Q: The target is the translation elongation factor IF5A C-terminal domain-containing protein from Phlebotomus.

Target sequence: MTTFARRARISSLKVTDFVVLNNRPCRIVERYPNGHNKLFVAATDIFTGECTEQTIDVRERFDVPHVFTVHYKLVNISSEGTVTVLHRDGAVRTGLKLPDNALGEQIRKAFTECQEEGGLDVTVTQSMGEEHITSFGLWENDA

Starting minibinder: MRELSYKELIEILERYEPSIAKRVKKYPEGEFVAYLEDNFLFLYKKSKGIPYPYEGMDLRFYRR

A: All structures and outcomes here are computed predictions, with no binding measurements behind them.

Q: What does Phe40Met + Arg60Tyr + Arg63Met do to the starting binder?

A: It ranks far lower, so the start remains the current lead. Originally, binder Phe40 rests against target Asn101, Ala102 and Leu103, binder Arg60 hydrogen-bonds to the backbone of target Thr48, and binder Arg63 meets target Thr16. The variant cannot be placed reliably, and no single change can be blamed.

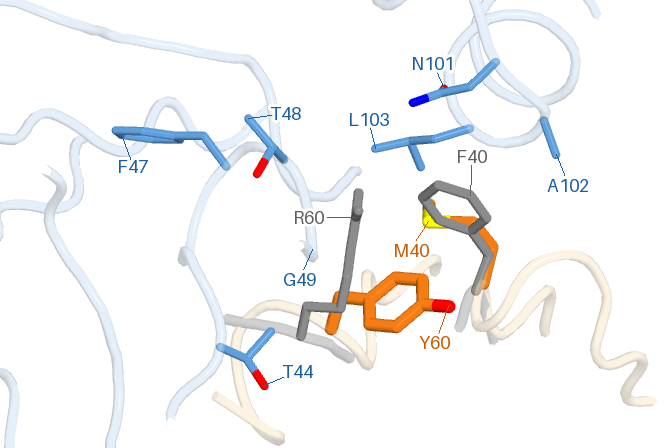
Phe40Met + Arg60Tyr overlaid on the earlier pose near target Thr48 and Leu103, with old side chains gray, new ones orange and target residues blue. The close-ups each come from a single predicted structure, whose polar contacts are dashed; only those that persist from model to model count as bonds in the text.

Q: What about Gly56Glu, in the binder's third strand?

A: It is predicted to be strongly deleterious and is dropped. Binder Gly56 makes a backbone hydrogen bond with target Phe136, whereas the variant has no dependable pose. Glutamate has the same backbone groups, so the likely problem is fitting a charged side chain where the chains run close together.

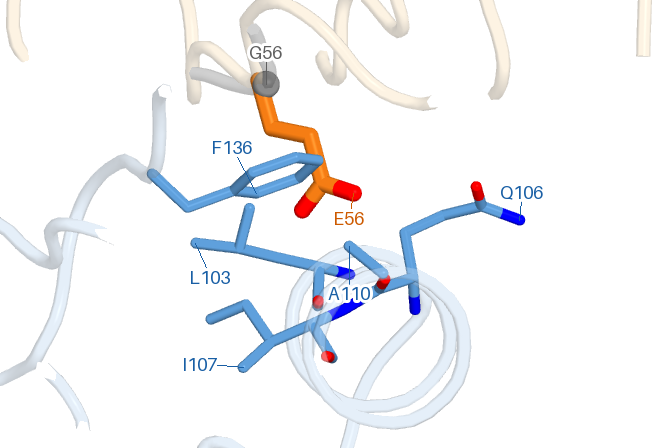
Gly56Glu overlaid on the earlier pose near target Leu103, Gln106 and Phe136.

Q: And Phe61Val, in the binder's C-terminal loop?

A: Predicted affinity increases, making this the current lead. Phenylalanine lay against target Ile46; valine keeps that contact and adds target Thr125 and Thr134 as the pose shifts. A smaller side chain may let the loop settle closer.

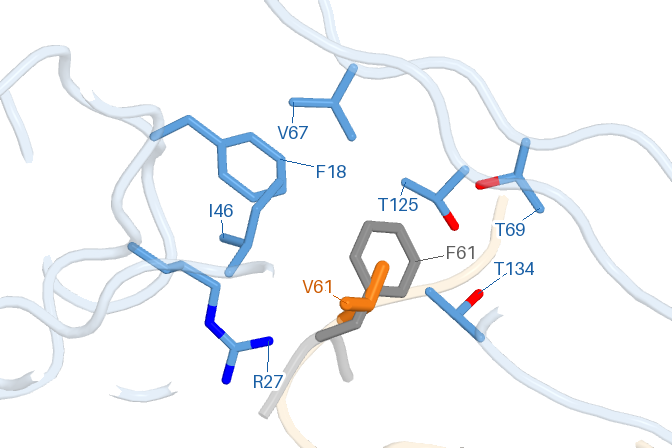
Phe61Val beside target Ile46, Thr125 and Thr134.

Q: How does Tyr54Trp fare in the third strand?

A: It scores below the current lead and is set aside. The tyrosine contacts target Leu138 and Asn141. With tryptophan the binder docks differently, placing this residue against target His87 and Asp89, with a backbone hydrogen bond to the histidine. The loss may reflect that whole rearrangement more than the ring itself.

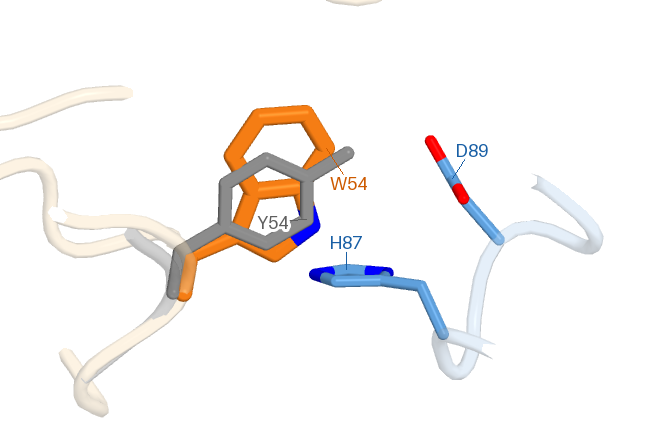
Tyr54Trp near target His87 and Asp89, with the old binder overlaid on the new pose.

Q: What comes of Lys26Val + Tyr44Leu + Tyr54Arg + Arg60Leu?

A: Predicted affinity decreases sharply, and the current lead stands. The leucines cannot reproduce the side-chain hydrogen bonds from binder Tyr44 to target Gln106 or from binder Arg60 to the backbone of target Thr48. The ring against target Leu138 also goes, while binder Lys26 had no stable contact. Without a trustworthy new pose, these are only possible causes.

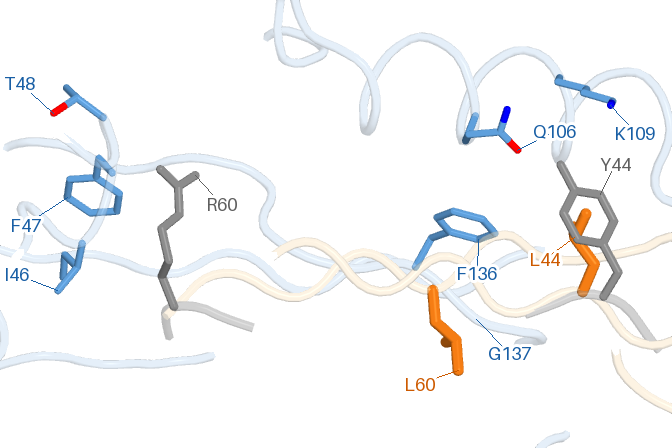
Tyr44Leu + Arg60Leu overlaid on the earlier pose near target Thr48 and Gln106.

Q: And the trial of Glu37Met + Tyr52Lys + Tyr54Arg?

A: It ranks far lower, with no reliable placement, and is discarded. Binder Glu37 and Tyr52 only graze target Ala102 and Glu113, respectively. Suspicion therefore falls on Tyr54Arg, shared with the previous trial, which could put a charge beside nonpolar target Leu138, though it is not tested alone.

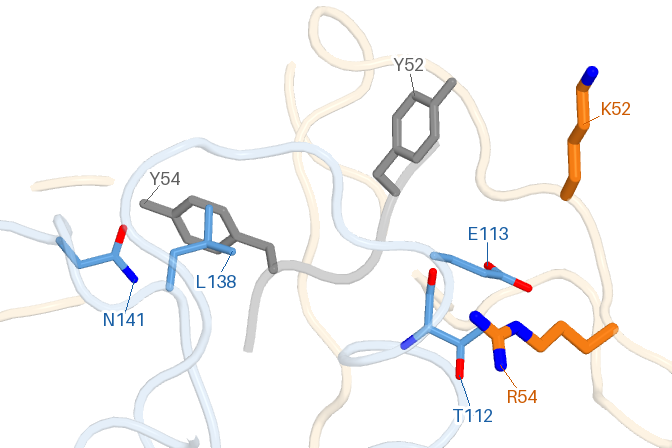
Tyr52Lys + Tyr54Arg overlaid on the earlier pose near target Glu113, Leu138 and Asn141.

Q: What about Arg23Glu + Leu59Asp + Tyr62Glu?

A: This set is predicted to impair binding severely and is not kept. Binder Arg23 lies against target Asn141, while binder Leu59 and Tyr62 brush target Arg27. Acids near an arginine might seem attractive, but no convincing complex emerges. Stripping water from the added charges may cost more than pairing returns.

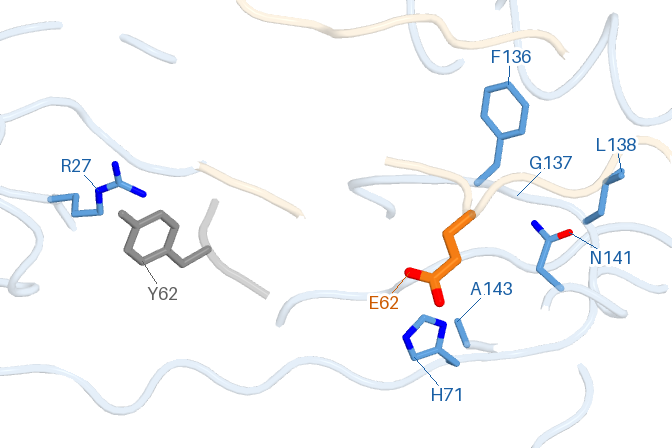
Tyr62Glu overlaid on the earlier pose, with target residues including Arg27 and His71.

Q: How does Leu59Phe + Arg60Lys compare?

A: It scores far below the current lead, which stays. Binder Leu59 has only a marginal contact, but binder Arg60 sits against target Thr44 and Gly49, bonds to the backbone of target Thr48, and uses its own backbone to bond to target Arg27. Lysine preserves the charge, so arginine's broad hydrogen-bonding head may matter. However, the new pose is uncertain, and the bulky phenylalanine could equally be responsible.

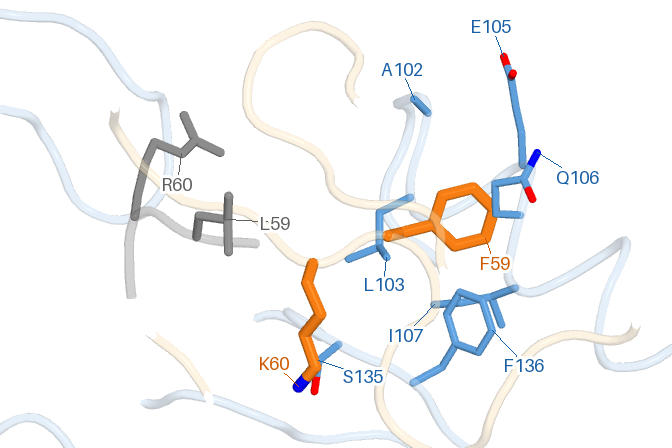
Leu59Phe + Arg60Lys overlaid on the earlier pose, with target Leu103, Gln106 and Phe136.

Q: What happens with Glu55His + Val61Ala?

A: The pair is predicted to be beneficial and is carried forward. Binder Glu55 lay against target Gly137; histidine instead hydrogen-bonds to the backbone of target Phe136 and meets target Trp139. Of valine's contacts, alanine keeps only target Thr134. Elsewhere, binder Ile20, Met57 and Tyr62 gain interactions with target Trp139, Ser135 and Thr134, respectively. The fit seems better overall, but neither change earns sole credit.

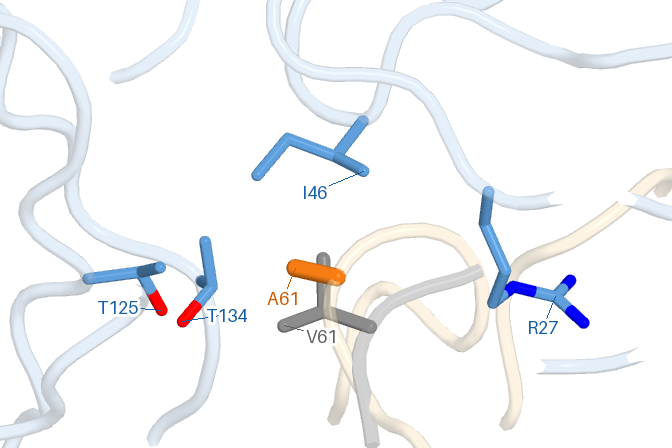
Val61Ala beside target Ile46, Thr125 and Thr134.

Q: And Phe40Thr + Phe42Met + Leu59Met + Tyr62Asn?

A: It ranks lower and is dropped. Binder position 40 loses target Asn101, and position 42 loses target Ala102, Leu103 and Phe136. Binder Asn62 trades tyrosine's hydrogen bonds with target Thr123, Thr134 and Ser135 for a backbone bond to target Arg27, while binder Met59 stays peripheral. The bond from binder Tyr44 to target Gln106 also disappears. Gains elsewhere apparently cannot make up for the missing aromatic rings.

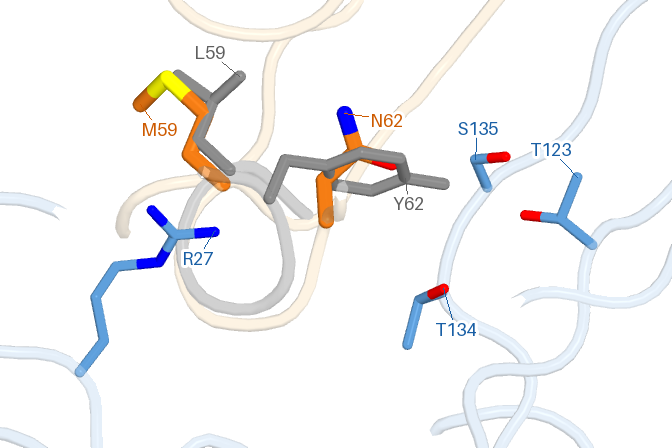
Leu59Met + Tyr62Asn near target Arg27, Thr123, Thr134 and Ser135.

Q: What does Phe40Asn + Pro53Ile + Gly56Phe give?

A: It gives a large decrease in predicted affinity and no settled pose, so the current lead holds. Binder Pro53 had nestled against target Lys109, Ala110 and Phe136, and binder Phe40 had covered the patch around target Leu103. Crowding at binder position 56 would agree with Gly56Glu, although any of these changes could contribute.

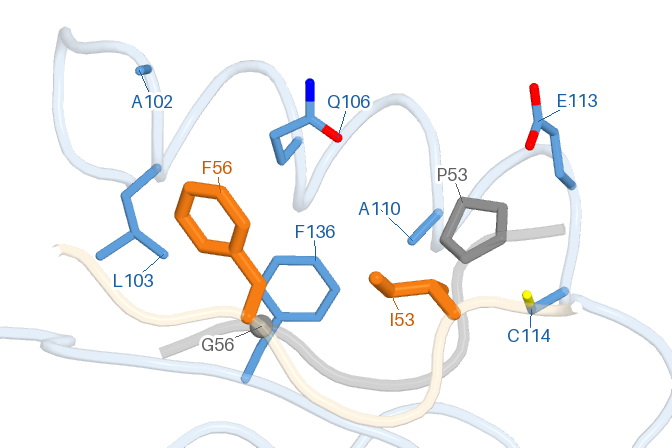
Pro53Ile + Gly56Phe near target Gln106, Ala110 and Phe136.

Q: What about Tyr52Arg alone?

A: It is predicted to be neutral and is not adopted. Where tyrosine skimmed target Glu113, arginine forms a salt bridge, and binder Pro53 also reaches that glutamate. Salt bridges often yield little when water competes for both partners, which may apply here.

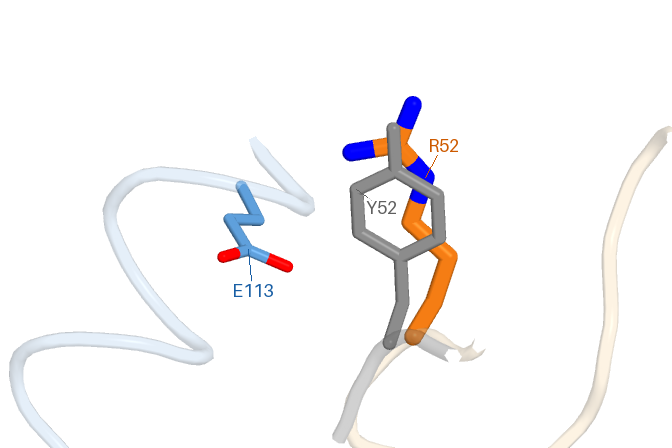
Tyr52Arg beside target Glu113.

Q: And Tyr52Arg + His55Leu + Asp58Asn + Arg63Pro?

A: This combination ranks higher and becomes the current lead. Binder Asn58 retains aspartate's backbone pairing with target Thr134 and adds a hydrogen bond to the backbone of target Ile46, plausibly because its amide can donate one. Binder Leu59 gains a backbone bond to target Arg27, and binder Ala61 reaches target Ile46.

There are costs too. Binder Leu55 keeps target Trp139 but loses histidine's hydrogen bond, binder Pro63 gives up a salt bridge with target Asp17, and binder Arg60 and Tyr62 lose their bonds to target Thr48 and Thr134. Binder Arg52 hardly reaches target Glu113. Asp58Asn is an appealing explanation for the gain, but it is not isolated.

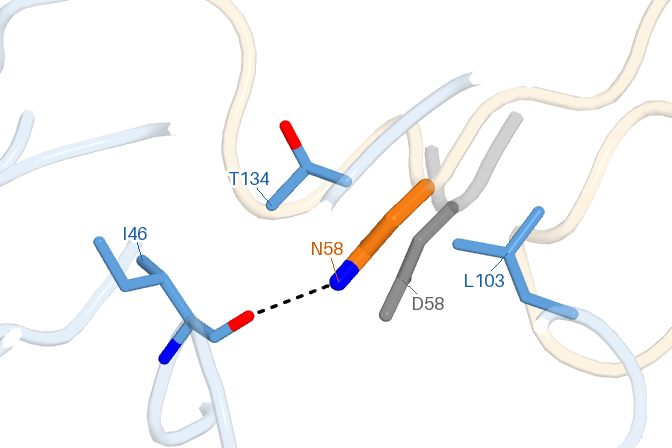
Asp58Asn with target Ile46, Leu103 and Thr134.

Q: How does Tyr62Leu do?

A: It ranks about level, so tyrosine stays. Leucine loses the contact with target Ser135 but preserves the backbone bond to target Arg27, suggesting that the main chain now does most of this position's work.

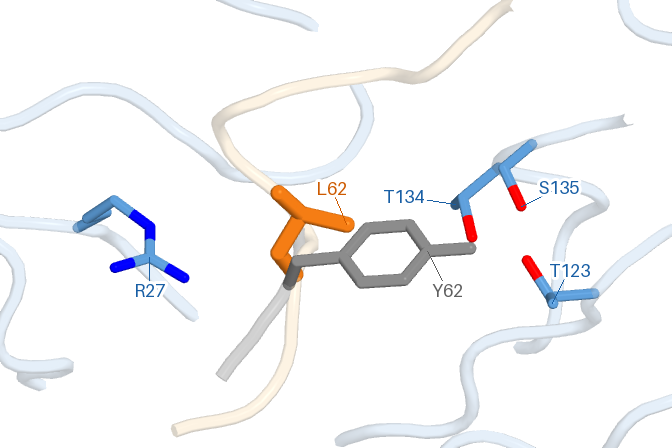
Tyr62Leu near target Arg27, Thr123 and Ser135.

Q: What about Arg15Gln + Tyr54Trp + Leu55His?

A: It is predicted to improve binding and takes over as the current lead. Binder Trp54 keeps tyrosine's backbone pairing and packing with target Leu138. Binder His55 exchanges leucine's contact with target Trp139 for a hydrogen bond to the backbone of target Phe136. In the binder's first helix, Gln15 just reaches target Thr16, where arginine had no lasting contact. Binder Ala61 also gains a backbone bond to target Thr125.

Tyr54Trp alone ranked lower in an earlier lead, so either its effect depends on context or its companions outweigh it.

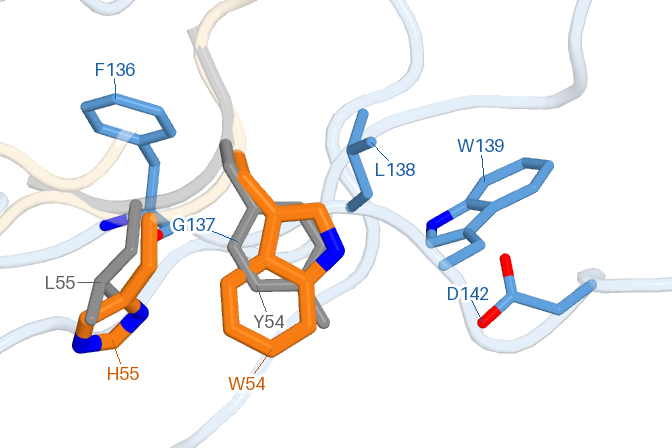
Tyr54Trp + Leu55His beside target Phe136, Leu138 and Trp139.

Q: And Ile20Val + Arg23Lys + Lys46Arg?

A: It scores below the current lead and is not retained. Binder Val20 grazes target Trp139, where isoleucine no longer had a stable contact. Binder Lys23 leans on the same tryptophan, replacing arginine's faint contacts with target Leu138 and Glu140. Binder position 46 has no consistent partner either way. These contacts do not explain the decline.

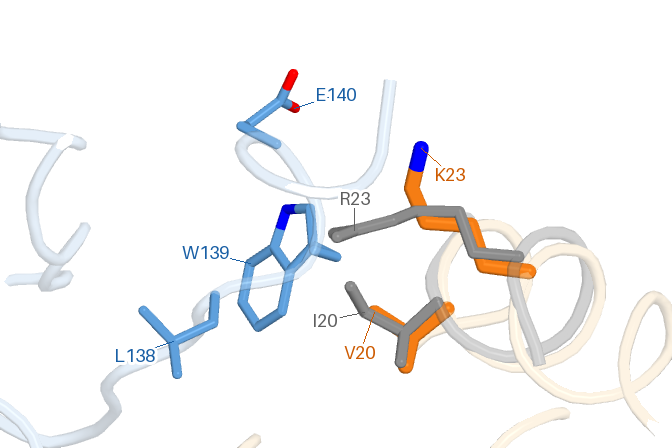
Ile20Val + Arg23Lys near target Leu138, Trp139 and Glu140.

Q: What results from Phe40Asn + Arg52Asn + Met57Ser + Arg64Tyr?

A: It is predicted to be highly deleterious and is discarded. The changes remove binder Phe40 from target Asn101 and Leu103, shorten binder Met57 beside target Ser135, and take away binder Arg64, which hydrogen-bonds to target Thr16 and forms a salt bridge with target Asp17. Binder Arg52 had only glancing contacts. No credible pose remains, and the effects cannot be separated.

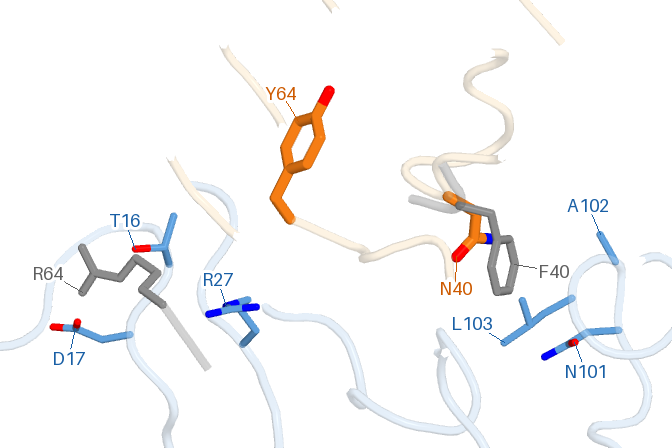
Phe40Asn + Arg64Tyr overlaid on the earlier pose near target Thr16, Asp17, Asn101 and Leu103.

Q: Which design is best overall?

A: It is the current lead, which ranks far higher than the start and has a confidently predicted interface. It carries Arg15Gln + Tyr52Arg + Tyr54Trp + Glu55His + Asp58Asn + Phe61Ala + Arg63Pro.

Final sequence: MRELSYKELIEILEQYEPSIAKRVKKYPEGEFVAYLEDNFLFLYKKSKGIPRPWHGMNLRAYPR

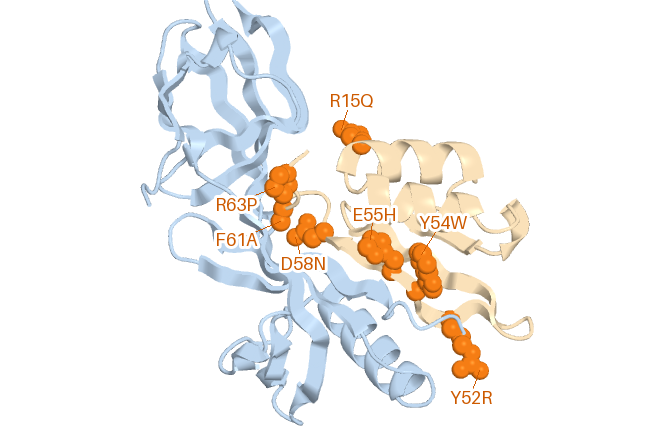
The final complex, with the target pale blue, the binder pale orange and side chains that differ from the start as orange spheres.

Q: What does this target want from a binder?

A: The predictions favor a strand that pairs backbone to backbone with target Leu138, Phe136 and Thr134, through binder positions 54, 56 and 58. Along that binder strand, they favor an aromatic residue at 54, glycine at 56, and side chains able to bond to the target backbone, such as His55 and Asn58. In the following binder loop, a small residue at 61 fits against target Ile46, Thr125 and Thr134, while the neighboring backbone engages target Arg27.

They also favor keeping binder Phe40 and Phe42 over the patch around target Leu103, binder Tyr44 at target Gln106, and binder Pro53, Arg60 and Arg64, although that evidence comes from combined changes. Binder positions 52 and 62 tolerate some substitution. The predictions argue against a large side chain at binder position 56 or 61 and, less certainly, against arginine at 54, acids at 59 and 62, or a small polar residue at 40.